Engineer: The surface this nanobody covers is a patch of helices and adjoining loops on a TfoX N-terminal domain-containing protein from Alphaproteobacteria.

The target sequence is: MAIDEELSARVRDRLEGLEGLGEKKMFGGLCFLVNGHMVVAVSRRKSGEGSYLFRIGKENADAAKKLGRSEPMVHGGRKMSGFYYVDADDVSDAHFEEWISVAVENAFSLPPKA

The starting nanobody is: QWQLVESGGGLVQAGGSLRLSCTASGRHFSFYPMGWYRQTAGNEREWVAFITSYGVTKYADSVKGRFTISRDNAKNTVYLQMNSLKPEDTAVYYCARVKGRSPPGSNIDYWGQGTPVTVSS

A model of the two together, with the target as the first chain:
């Protein structure tokens, strides 16, 4: 629901100047896209928890396991392959860099959306 | 946009070693997987090694155990350490910015000019 300016600014600053970069308000927050593909969505719950939802792609499940401290996205009781929640209030700068790099690489690997 | 400049090639005896470097000019180096390719006269470029933005590597069967790809994101540089060199490793070596999935099915959107490597018997 609410857009967190600080978390959104952190992501925006890191992605600045990237070809094909876009933003879109999505359910619960702000979504960053590359060539129309989601990279990361940023949200903060009313209870105060900040969250990144990274899309790294289903082929990168080993990367998610190696990076750790994440939870797979579940929708309707079904695991959504390639989507992972990371606690935005508990992530180190280095850990954030690892996740966002995998997510951007994944977005570049996909054909641009029409 | 991006330029890729390879260096470190040269003449070396079989069994020897060389380290190739490739420096990228351009933004966001840490977001892109990188690869090394090589080419002999009259043939298509062949994939050699690949590294993801986060350090996972993959190698062609012909170089496994002898070549190591690595990267230094702070220096915008990717490396190819080539050990136990053989005459059949003689080629022009190119670094590349990989777009898409890991080789061999990858698209390349930027190539370097190449650095020649000659391995004498």
């Amino acid at each position: 629901m609410a857009i967190d300016e600080e978390l959104s600014a952190r992501v925006r600053d890191r992605l600045e100047g990237l070809e094909g970069l876009g933003e879109k308000k999505m359910f619960g927050g702000l979504c960053f896209l590359v060539n129309g593909h989601m990279v990361v969505a940023v949200s903060r719950r009313k209870s105060g928890e900040g969250s990144y939802l990274f899309r790294i792609g289903k082929e990168n499940a080993d990367a998610a396991k190696k990076l750790g401290r994440s939870e797979p996205m579940v929708h309707g009781g079904r695991k959504m392959s390639g989507f992972y929640y990371v606690d935005a209030d508990d992530v180190s700068d280095a850990h954030f860099e690892e996740w966002i790099s995998v997510a951007v690489e994944n977005a570049f690997s996909l054909p641009p959306k029409a | 946009q991006w330029q890729l400049v390879e260096s470190g090639g040269g003449l070396v005896q079989a069994g020897g070693s060389l380290r190739l470097s490739c420096t990228a000019s351009g933004r966001h180096f840490s977001f892109y997987p990188m690869g090394w390719y090589r080419q002999t006269a009259g043939n298509e470029r062949e994939w050699v090694a690949f590294i993801t933005s986060y350090g996972v590597t993959k190698y062609a069967d012909s170089v496994k155990g002898r070549f190591t790809i690595s990267r230094d994101n702070a220096k915008n540089t990717v490396y190819l350490q080539m050990n136990s060199l053989k005459p059949e490793d003689t080629a022009v070596y190119y670094c590349a910015r990989v777009k898409g999935r890991s080789p061999p099915g990858s698209n390349i959107d930027y190539w370097g000019q190449g650095t020649p490597v000659t391995v004498s018997s």

How do they meet?

Analyst: CDR1 lies across target Arg14, Leu18, Val104 and Phe108, CDR2 meets target Val102 and Glu105, and CDR3 reaches target Glu59. Numbering is sequential along each chain, with no antibody scheme, and all replacements are in the binder. Every structure is modelled, and every binding verdict is a prediction, not a measurement.

Engineer: Each mutant is built on and compared with the incumbent, the best design so far. Take Ser53Val + Tyr54Ala in CDR2. Ser53 hydrogen-bonds to target Glu105, while Tyr54 bonds to target Asn60 and rests against Ala63 and Val102. Does this make the binder stickier?

Analyst: Yes, it is predicted to be stickier, and it becomes the incumbent. Val53 keeps the backbone hydrogen bond to target Glu105 and nestles against Ser101, Val102 and Glu105. Ala54 only grazes target Glu98 and Val102, and binder Arg101 gains a bond to target Asn106. Valine's packing may outweigh the lost tyrosine contacts, though neither replacement is isolated.

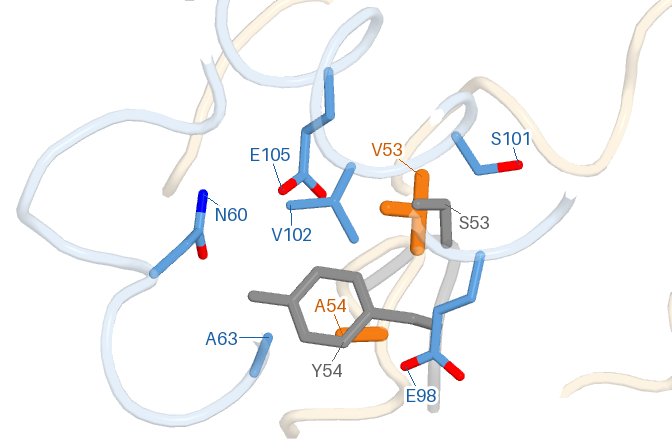
Ser53Val + Tyr54Ala near target Asn60, Val102 and Glu105, with old side chains gray, new ones orange and target residues blue. Dashes in these pictures mark polar contacts in a single prediction; only those that persist from model to model count as bonds in the text.

Engineer: Tyr32 in CDR1 leans on target Phe108, and Val53 has the contacts just described. How does Tyr32Phe + Val53Thr affect the bound state?

Analyst: The modelled bound state is destabilised. Phe32 adds target Leu18, but Thr53, while bonding to target Glu105, loses Ser101 and Val102. Binder Arg101 also loses its bonds to target Asn106 and Ser109. A hydroxyl may suit position 53 less well than valine's methyl.

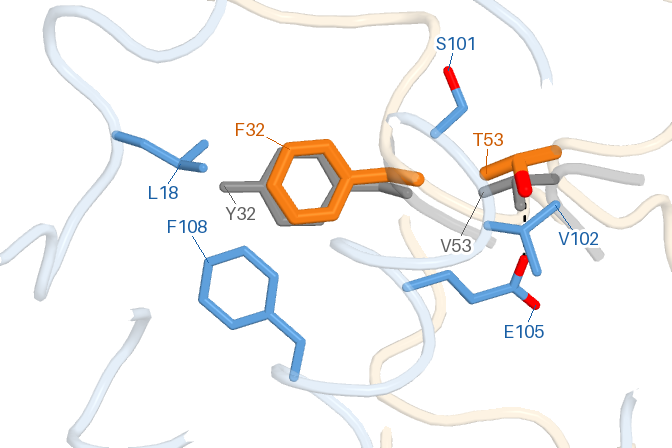
Tyr32Phe + Val53Thr with target Leu18, Val102, Glu105 and Phe108.

Engineer: Lys99 in CDR3 forms a salt bridge with target Glu19 and lies against Phe108, as binder Tyr32 does. Does Tyr32Phe + Lys99Leu strengthen binding?

Analyst: No, predicted binding gets far weaker, and no reliable pose emerges. Leucine lacks lysine's charge and reach, either of which might matter here.

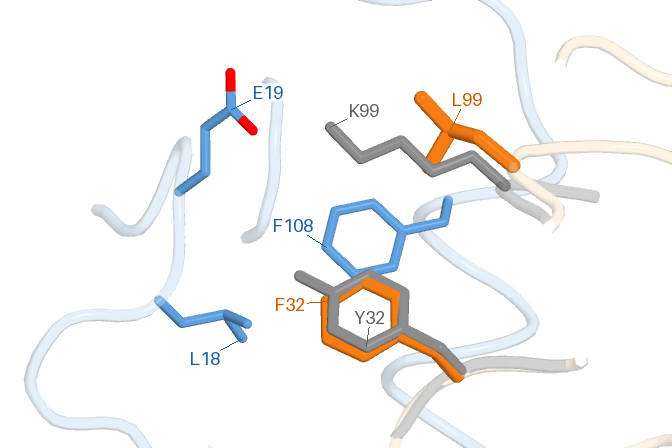
Tyr32Phe + Lys99Leu overlaid on the incumbent's pose, with target Leu18, Glu19 and Phe108.

Engineer: Tyr32Arg + Arg101Tyr alters the ring beside target Phe108, and the CDR3 arginine that salt-bridges to target Glu59 and bonds to Asn106 and Ser109. Does it gain or lose affinity?

Analyst: It loses a great deal of predicted affinity, and its placement is uncertain. Putting a charge beside a hydrophobic ring and removing a salt bridge could both contribute.

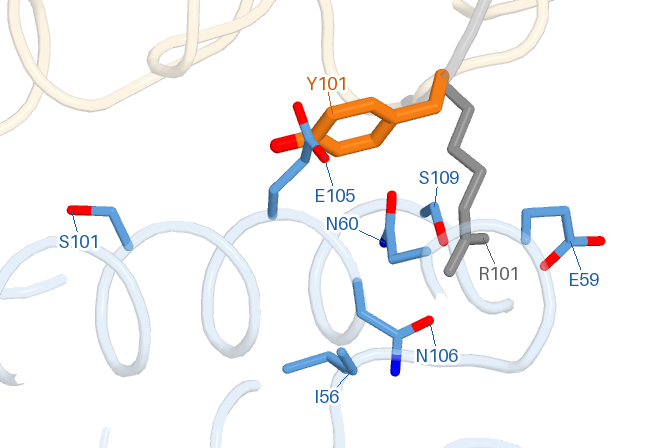
Arg101Tyr overlaid on the incumbent's pose, with target Glu59, Asn106 and Ser109.

Engineer: Tyr32Phe + Gly55Arg changes that same ring and a CDR2 glycine with no lasting contact. Is this mutant stickier?

Analyst: No, it is predicted to be about equally sticky, so the incumbent stays. Phe32 touches target Leu18 and Phe108, Arg55 brushes target Glu98, and binder Ser30 gains a bond to target Ser101. The tyrosine hydroxyl seems dispensable, which points to Val53Thr and Lys99Leu in the earlier losses.

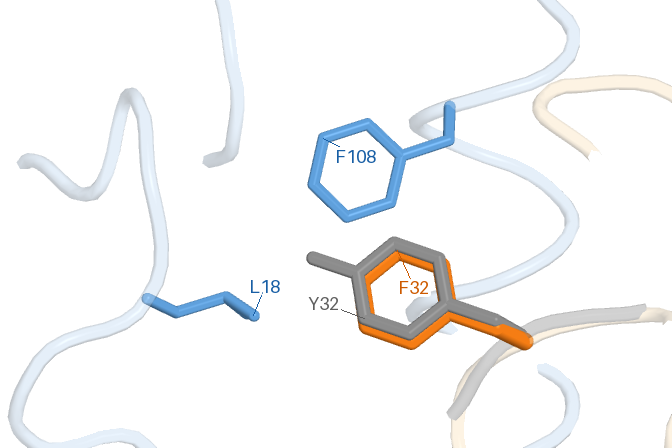
Tyr32Phe with target Leu18 and Phe108.

Engineer: Phe31 in CDR1 sits among target Arg14, Leu15, Leu18, Ile100, Ser101 and Val104. Val53 adjoins target Val102, and Gly100 in CDR3 has no regular partner. What does Phe31Trp + Val53Leu + Gly100Leu do to the bound state?

Analyst: It is greatly destabilised in the prediction, with no dependable pose. All three residues grow, so crowding is plausible, but I cannot say where.

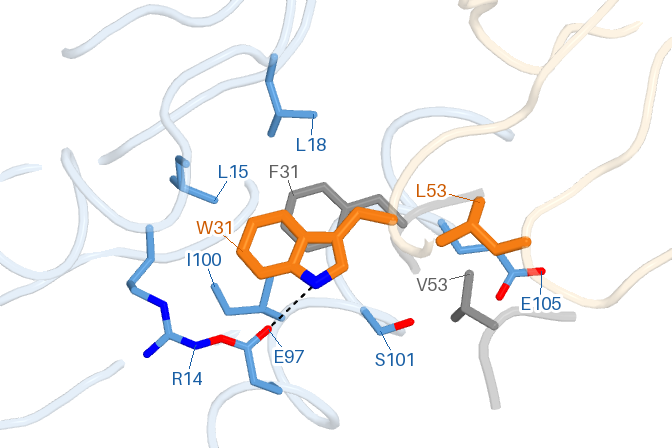
Phe31Trp + Val53Leu with target Leu15, Leu18, Ile100 and Glu105.

Engineer: Phe31Val + Gly100His puts a smaller residue in that pocket and again replaces the glycine without a partner. Does binding strengthen?

Analyst: No, it is expected to be much weaker. The new contacts are unresolved, but valine may underfill the pocket, and histidine may distort CDR3.

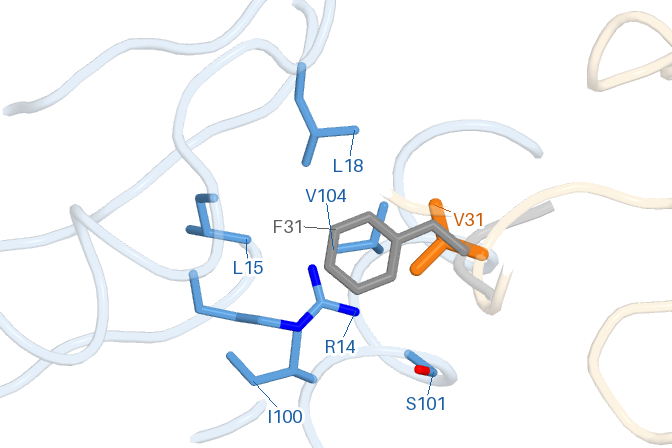
Phe31Val with target Leu15, Leu18, Ile100 and Val104.

Engineer: Ser30 in CDR1 hydrogen-bonds to target Arg14, while binder Gly55 and CDR3's Gly105 make no consistent contact. Does Ser30Thr + Gly55Arg + Gly105Leu gain or lose affinity?

Analyst: It gains predicted affinity, and all three replacements carry forward. Thr30 bonds to target Arg14, Glu97 and Ser101, Arg55 skims target Glu98, and Leu105 finds no steady partner. Binder Arg101 trades its bonds to target Asn106 and Ser109 for one to Asn60 and contact with Glu105. Threonine's methyl may orient its hydroxyl usefully, although the credit cannot be assigned.

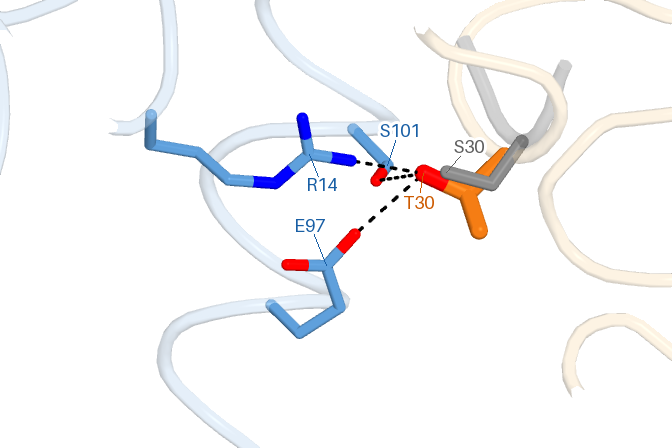
Ser30Thr with target Arg14, Glu97 and Ser101.

Engineer: Pro33 in CDR1 rests on target Glu105, which Thr52 in CDR2 just reaches. Does Pro33Glu + Thr52Asn make the binder stickier?

Analyst: No, it is predicted to be far less sticky, without a trustworthy pose. A new carboxylate beside target Glu105 would probably be repelled.

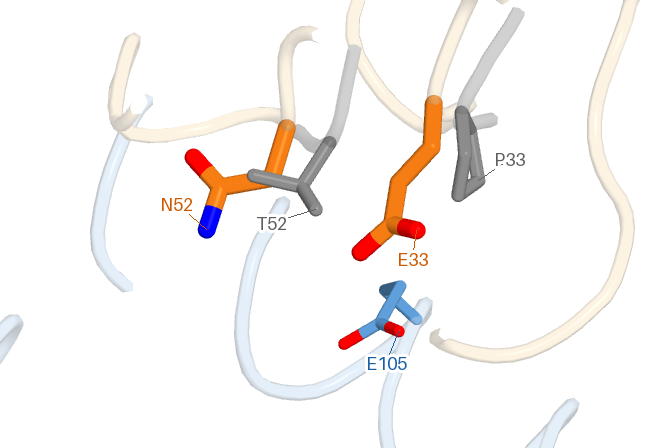
Pro33Glu + Thr52Asn with target Glu105.

Engineer: His28 in CDR1 bonds to target Arg14 and the Glu16 backbone, and touches Leu15 and Leu18. Binder Phe31 fills its pocket, and Val53 meets target Val102 and Glu105. How does His28Glu + Phe31Met + Val53Arg affect the bound state?

Analyst: The computed bound state is severely destabilised, and its geometry is unclear. Three well-connected residues change together, two becoming charged beside hydrophobic surface, so any could be responsible.

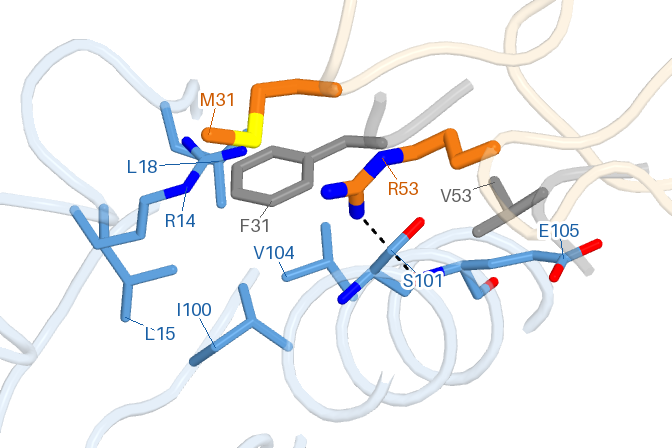
Phe31Met + Val53Arg with target Leu18, Ile100, Val104 and Glu105.

Engineer: Arg101 now salt-bridges to target Glu105, bonds to Asn60 and touches Ser109. Thr30 bonds to target Arg14, Glu97 and Ser101, and Val53 retains its packing. Does Thr30Ser + Val53Thr + Arg101Gly strengthen binding?

Analyst: No, modelled binding gets far weaker. Ser30 loses target Glu97, Thr53 adds a bond to target Glu105 but loses Val102, and Gly101 holds nothing steadily. The losses probably accumulate, and threonine at 53 again gives up a hydrophobic contact.

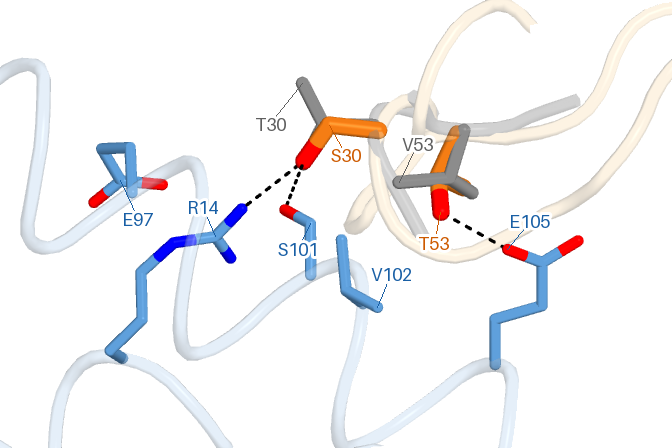
Thr30Ser + Val53Thr with target Arg14, Glu97, Val102 and Glu105.

Engineer: Thr30Asn + Phe31Val + Tyr32Met changes the hydroxyl by target Arg14, the pocket ring and the ring against target Phe108. Does affinity rise or fall?

Analyst: Predicted affinity falls steeply, and no convincing arrangement appears. Removing both aromatic rings likely strips away much of CDR1's packing.

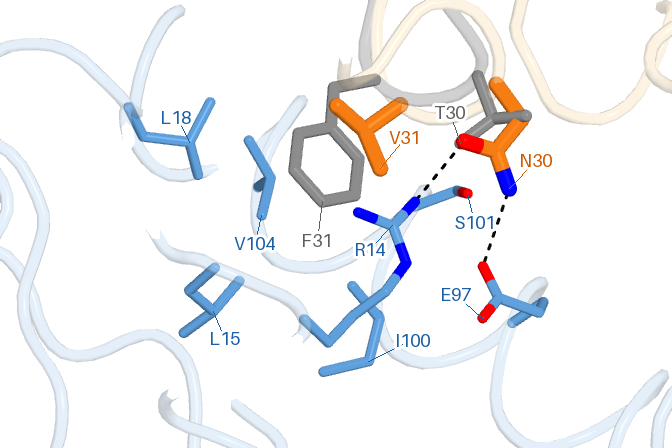
Thr30Asn + Phe31Val with target Arg14, Leu18, Glu97 and Val104.

Engineer: Binder Pro33 and Arg101 both contact target Glu105, the latter through its salt bridge. Is Pro33His + Arg101Gln stickier?

Analyst: No, it is computed to be much less sticky. Histidine may be too bulky at 33, or glutamine may fit poorly, but there are no reliable contacts to decide it.

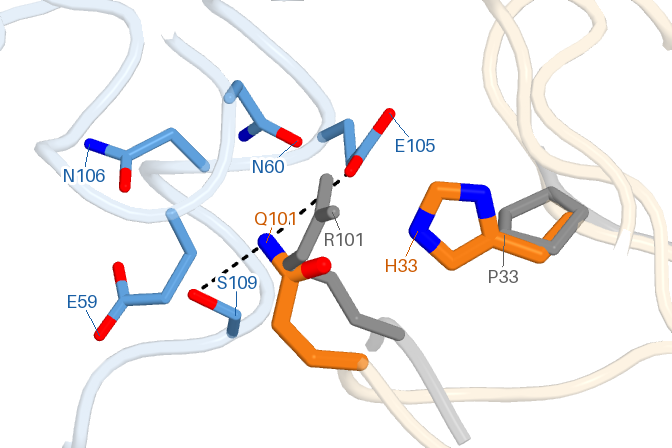
Pro33His + Arg101Gln with target Glu59, Asn60 and Glu105.

Engineer: Pro33Gly + Arg101Asn changes the same two neighbours of target Glu105. What happens to the bound state?

Analyst: The modelled bound state is stabilised, making this the incumbent. Gly33 scarcely meets target Glu105, while Asn101 lies against it and hydrogen-bonds to target Glu59. Binder Thr30 loses its bond to target Glu97. These contacts do not explain the gain, though glycine might let the loops settle differently. A positive charge at 101 is apparently unnecessary in this setting.

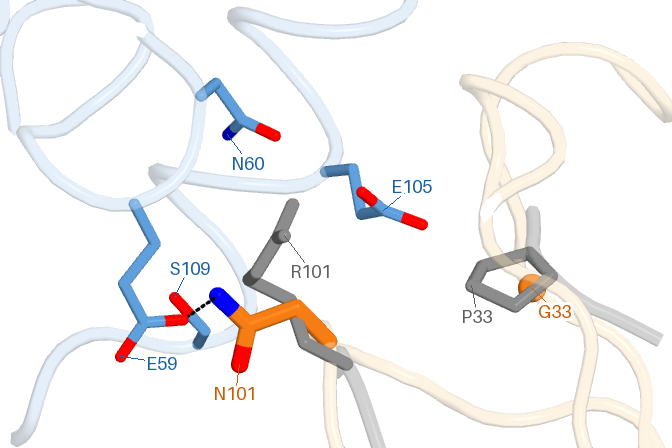
Pro33Gly + Arg101Asn with target Glu59, Asn60, Glu105 and Ser109.

Engineer: Phe31 still occupies its pocket, and Lys99 now touches target Phe108 without the Glu19 salt bridge. Does Phe31Tyr + Lys99Trp strengthen binding?

Analyst: No, predicted binding is far weaker, with the pose left in doubt. Burying a hydroxyl among hydrophobic residues could be costly, and tryptophan may not fit where slender lysine does.

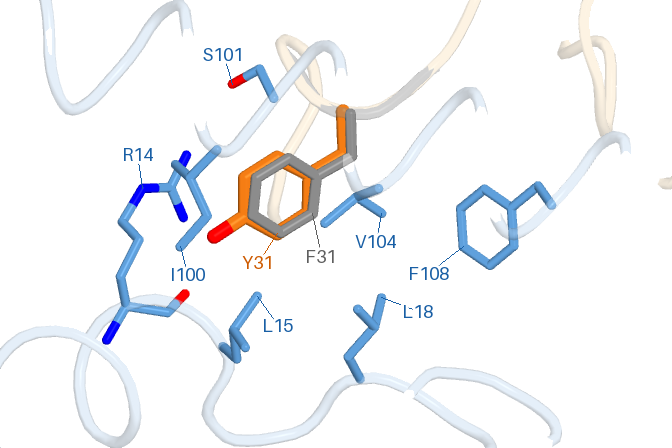
Phe31Tyr overlaid on the incumbent's pose, with target Leu15, Leu18, Ile100 and Val104.

Engineer: Tyr32Ile + Lys99Ser replaces both residues resting on target Phe108. Does it gain or lose affinity?

Analyst: It loses heavily in predicted affinity and cannot be placed with confidence. The shorter side chains probably leave target Phe108 poorly covered.

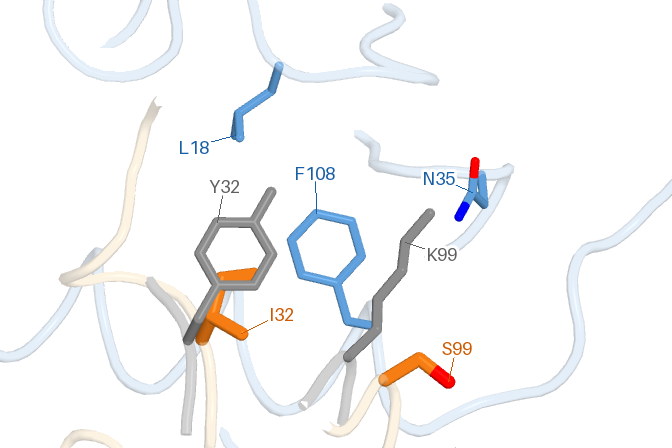
Tyr32Ile + Lys99Ser with target Leu18, Asn35 and Phe108.

Engineer: Phe31Ser + Asn101Tyr changes the pocket ring and the amide bonded to target Glu59. Does that make the binder stickier?

Analyst: No, it is expected to be far less sticky, and no clear pose results. Serine would leave the hydrophobic pocket largely empty, while tyrosine may crowd position 101.

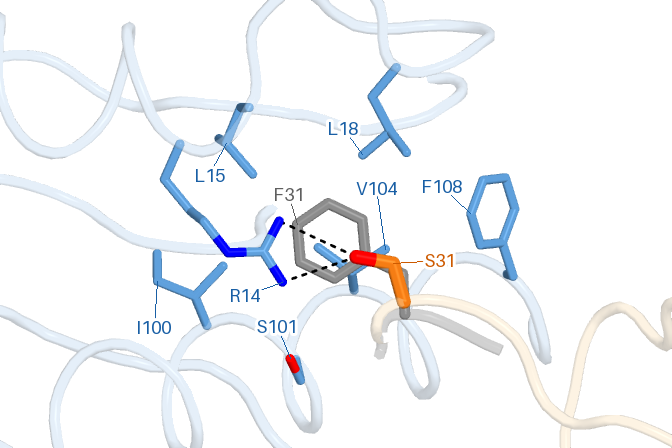
Phe31Ser with target Leu15, Leu18, Ile100 and Val104.

Engineer: Thr30 bonds to target Arg14 and Ser101, and Gly100 now lightly brushes target Glu105, Phe108 and Ser109. How does Thr30Ala + Gly100Leu affect the bound state?

Analyst: The predicted bound state is strongly destabilised, leaving the contacts undetermined. Alanine cannot make the hydroxyl's bonds, and leucine may collide with the target helix.

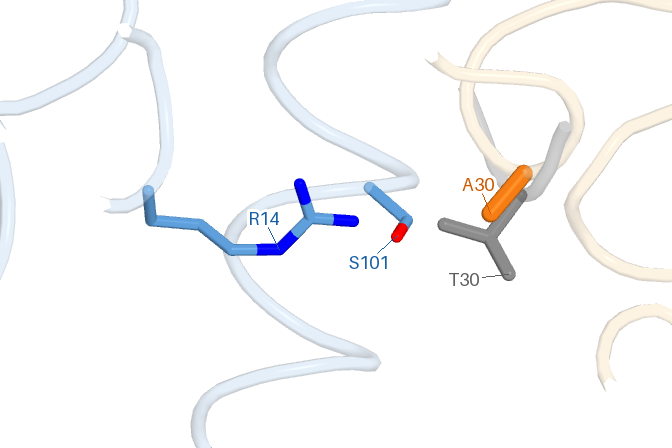
Thr30Ala with target Arg14 and Ser101.

Engineer: Thr30Gln + Gly100Arg puts long polar side chains at those same contacts. Does it strengthen binding?

Analyst: No, computed binding gets much weaker, with no credible pose. Glutamine may overshoot threonine's partners, and arginine may lack room where glycine sits.

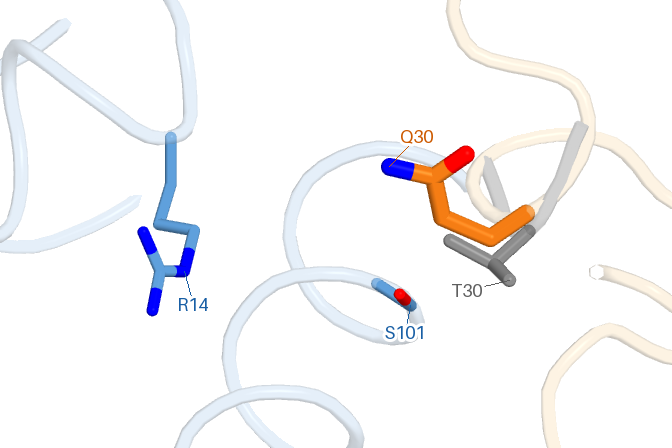
Thr30Gln with target Arg14 and Ser101.

Engineer: Which design ranks highest overall?

Analyst: The one carrying Ser30Thr + Pro33Gly + Ser53Val + Tyr54Ala + Gly55Arg + Arg101Asn + Gly105Leu. It is predicted to bind far better than the start, with a confidently modelled interface.

Its sequence is: QWQLVESGGGLVQAGGSLRLSCTASGRHFTFYGMGWYRQTAGNEREWVAFITVARVTKYADSVKGRFTISRDNAKNTVYLQMNSLKPEDTAVYYCARVKGNSPPLSNIDYWGQGTPVTVSS

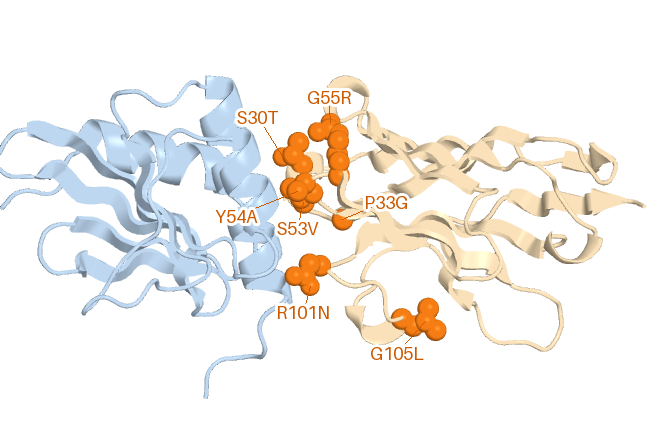
The whole final complex, with the target pale blue, the binder pale orange and side chains that differ from the start as orange spheres.

Engineer: What does this target want from a binder?

Analyst: The predictions favor a hydrophobic centre edged with hydrogen bonds. Binder Phe31 fills the pocket lined by target Leu15, Leu18, Ile100 and Val104, and every mutant replacing it ranks far lower. Target Phe108 is best covered by tyrosine or phenylalanine at binder position 32, together with Lys99. Compact, nonpolar Val53 suits the surface around target Val102.

Around that centre, binder Arg27 and His28 bond to the backbone of target Glu16, and Thr30 offers a short hydroxyl to target Arg14 and Ser101. Binder position 101 suits a hydrogen-bond donor near target Glu59 and Glu105, with asparagine ranking best when paired with Gly33.

The predictions favor keeping glycine at binder position 100, and avoiding acidic or bulky residues at 33, nonaromatic ones at 32, and polar or larger ones at 53. Every mutant combines replacements, so these preferences for individual positions remain inferences.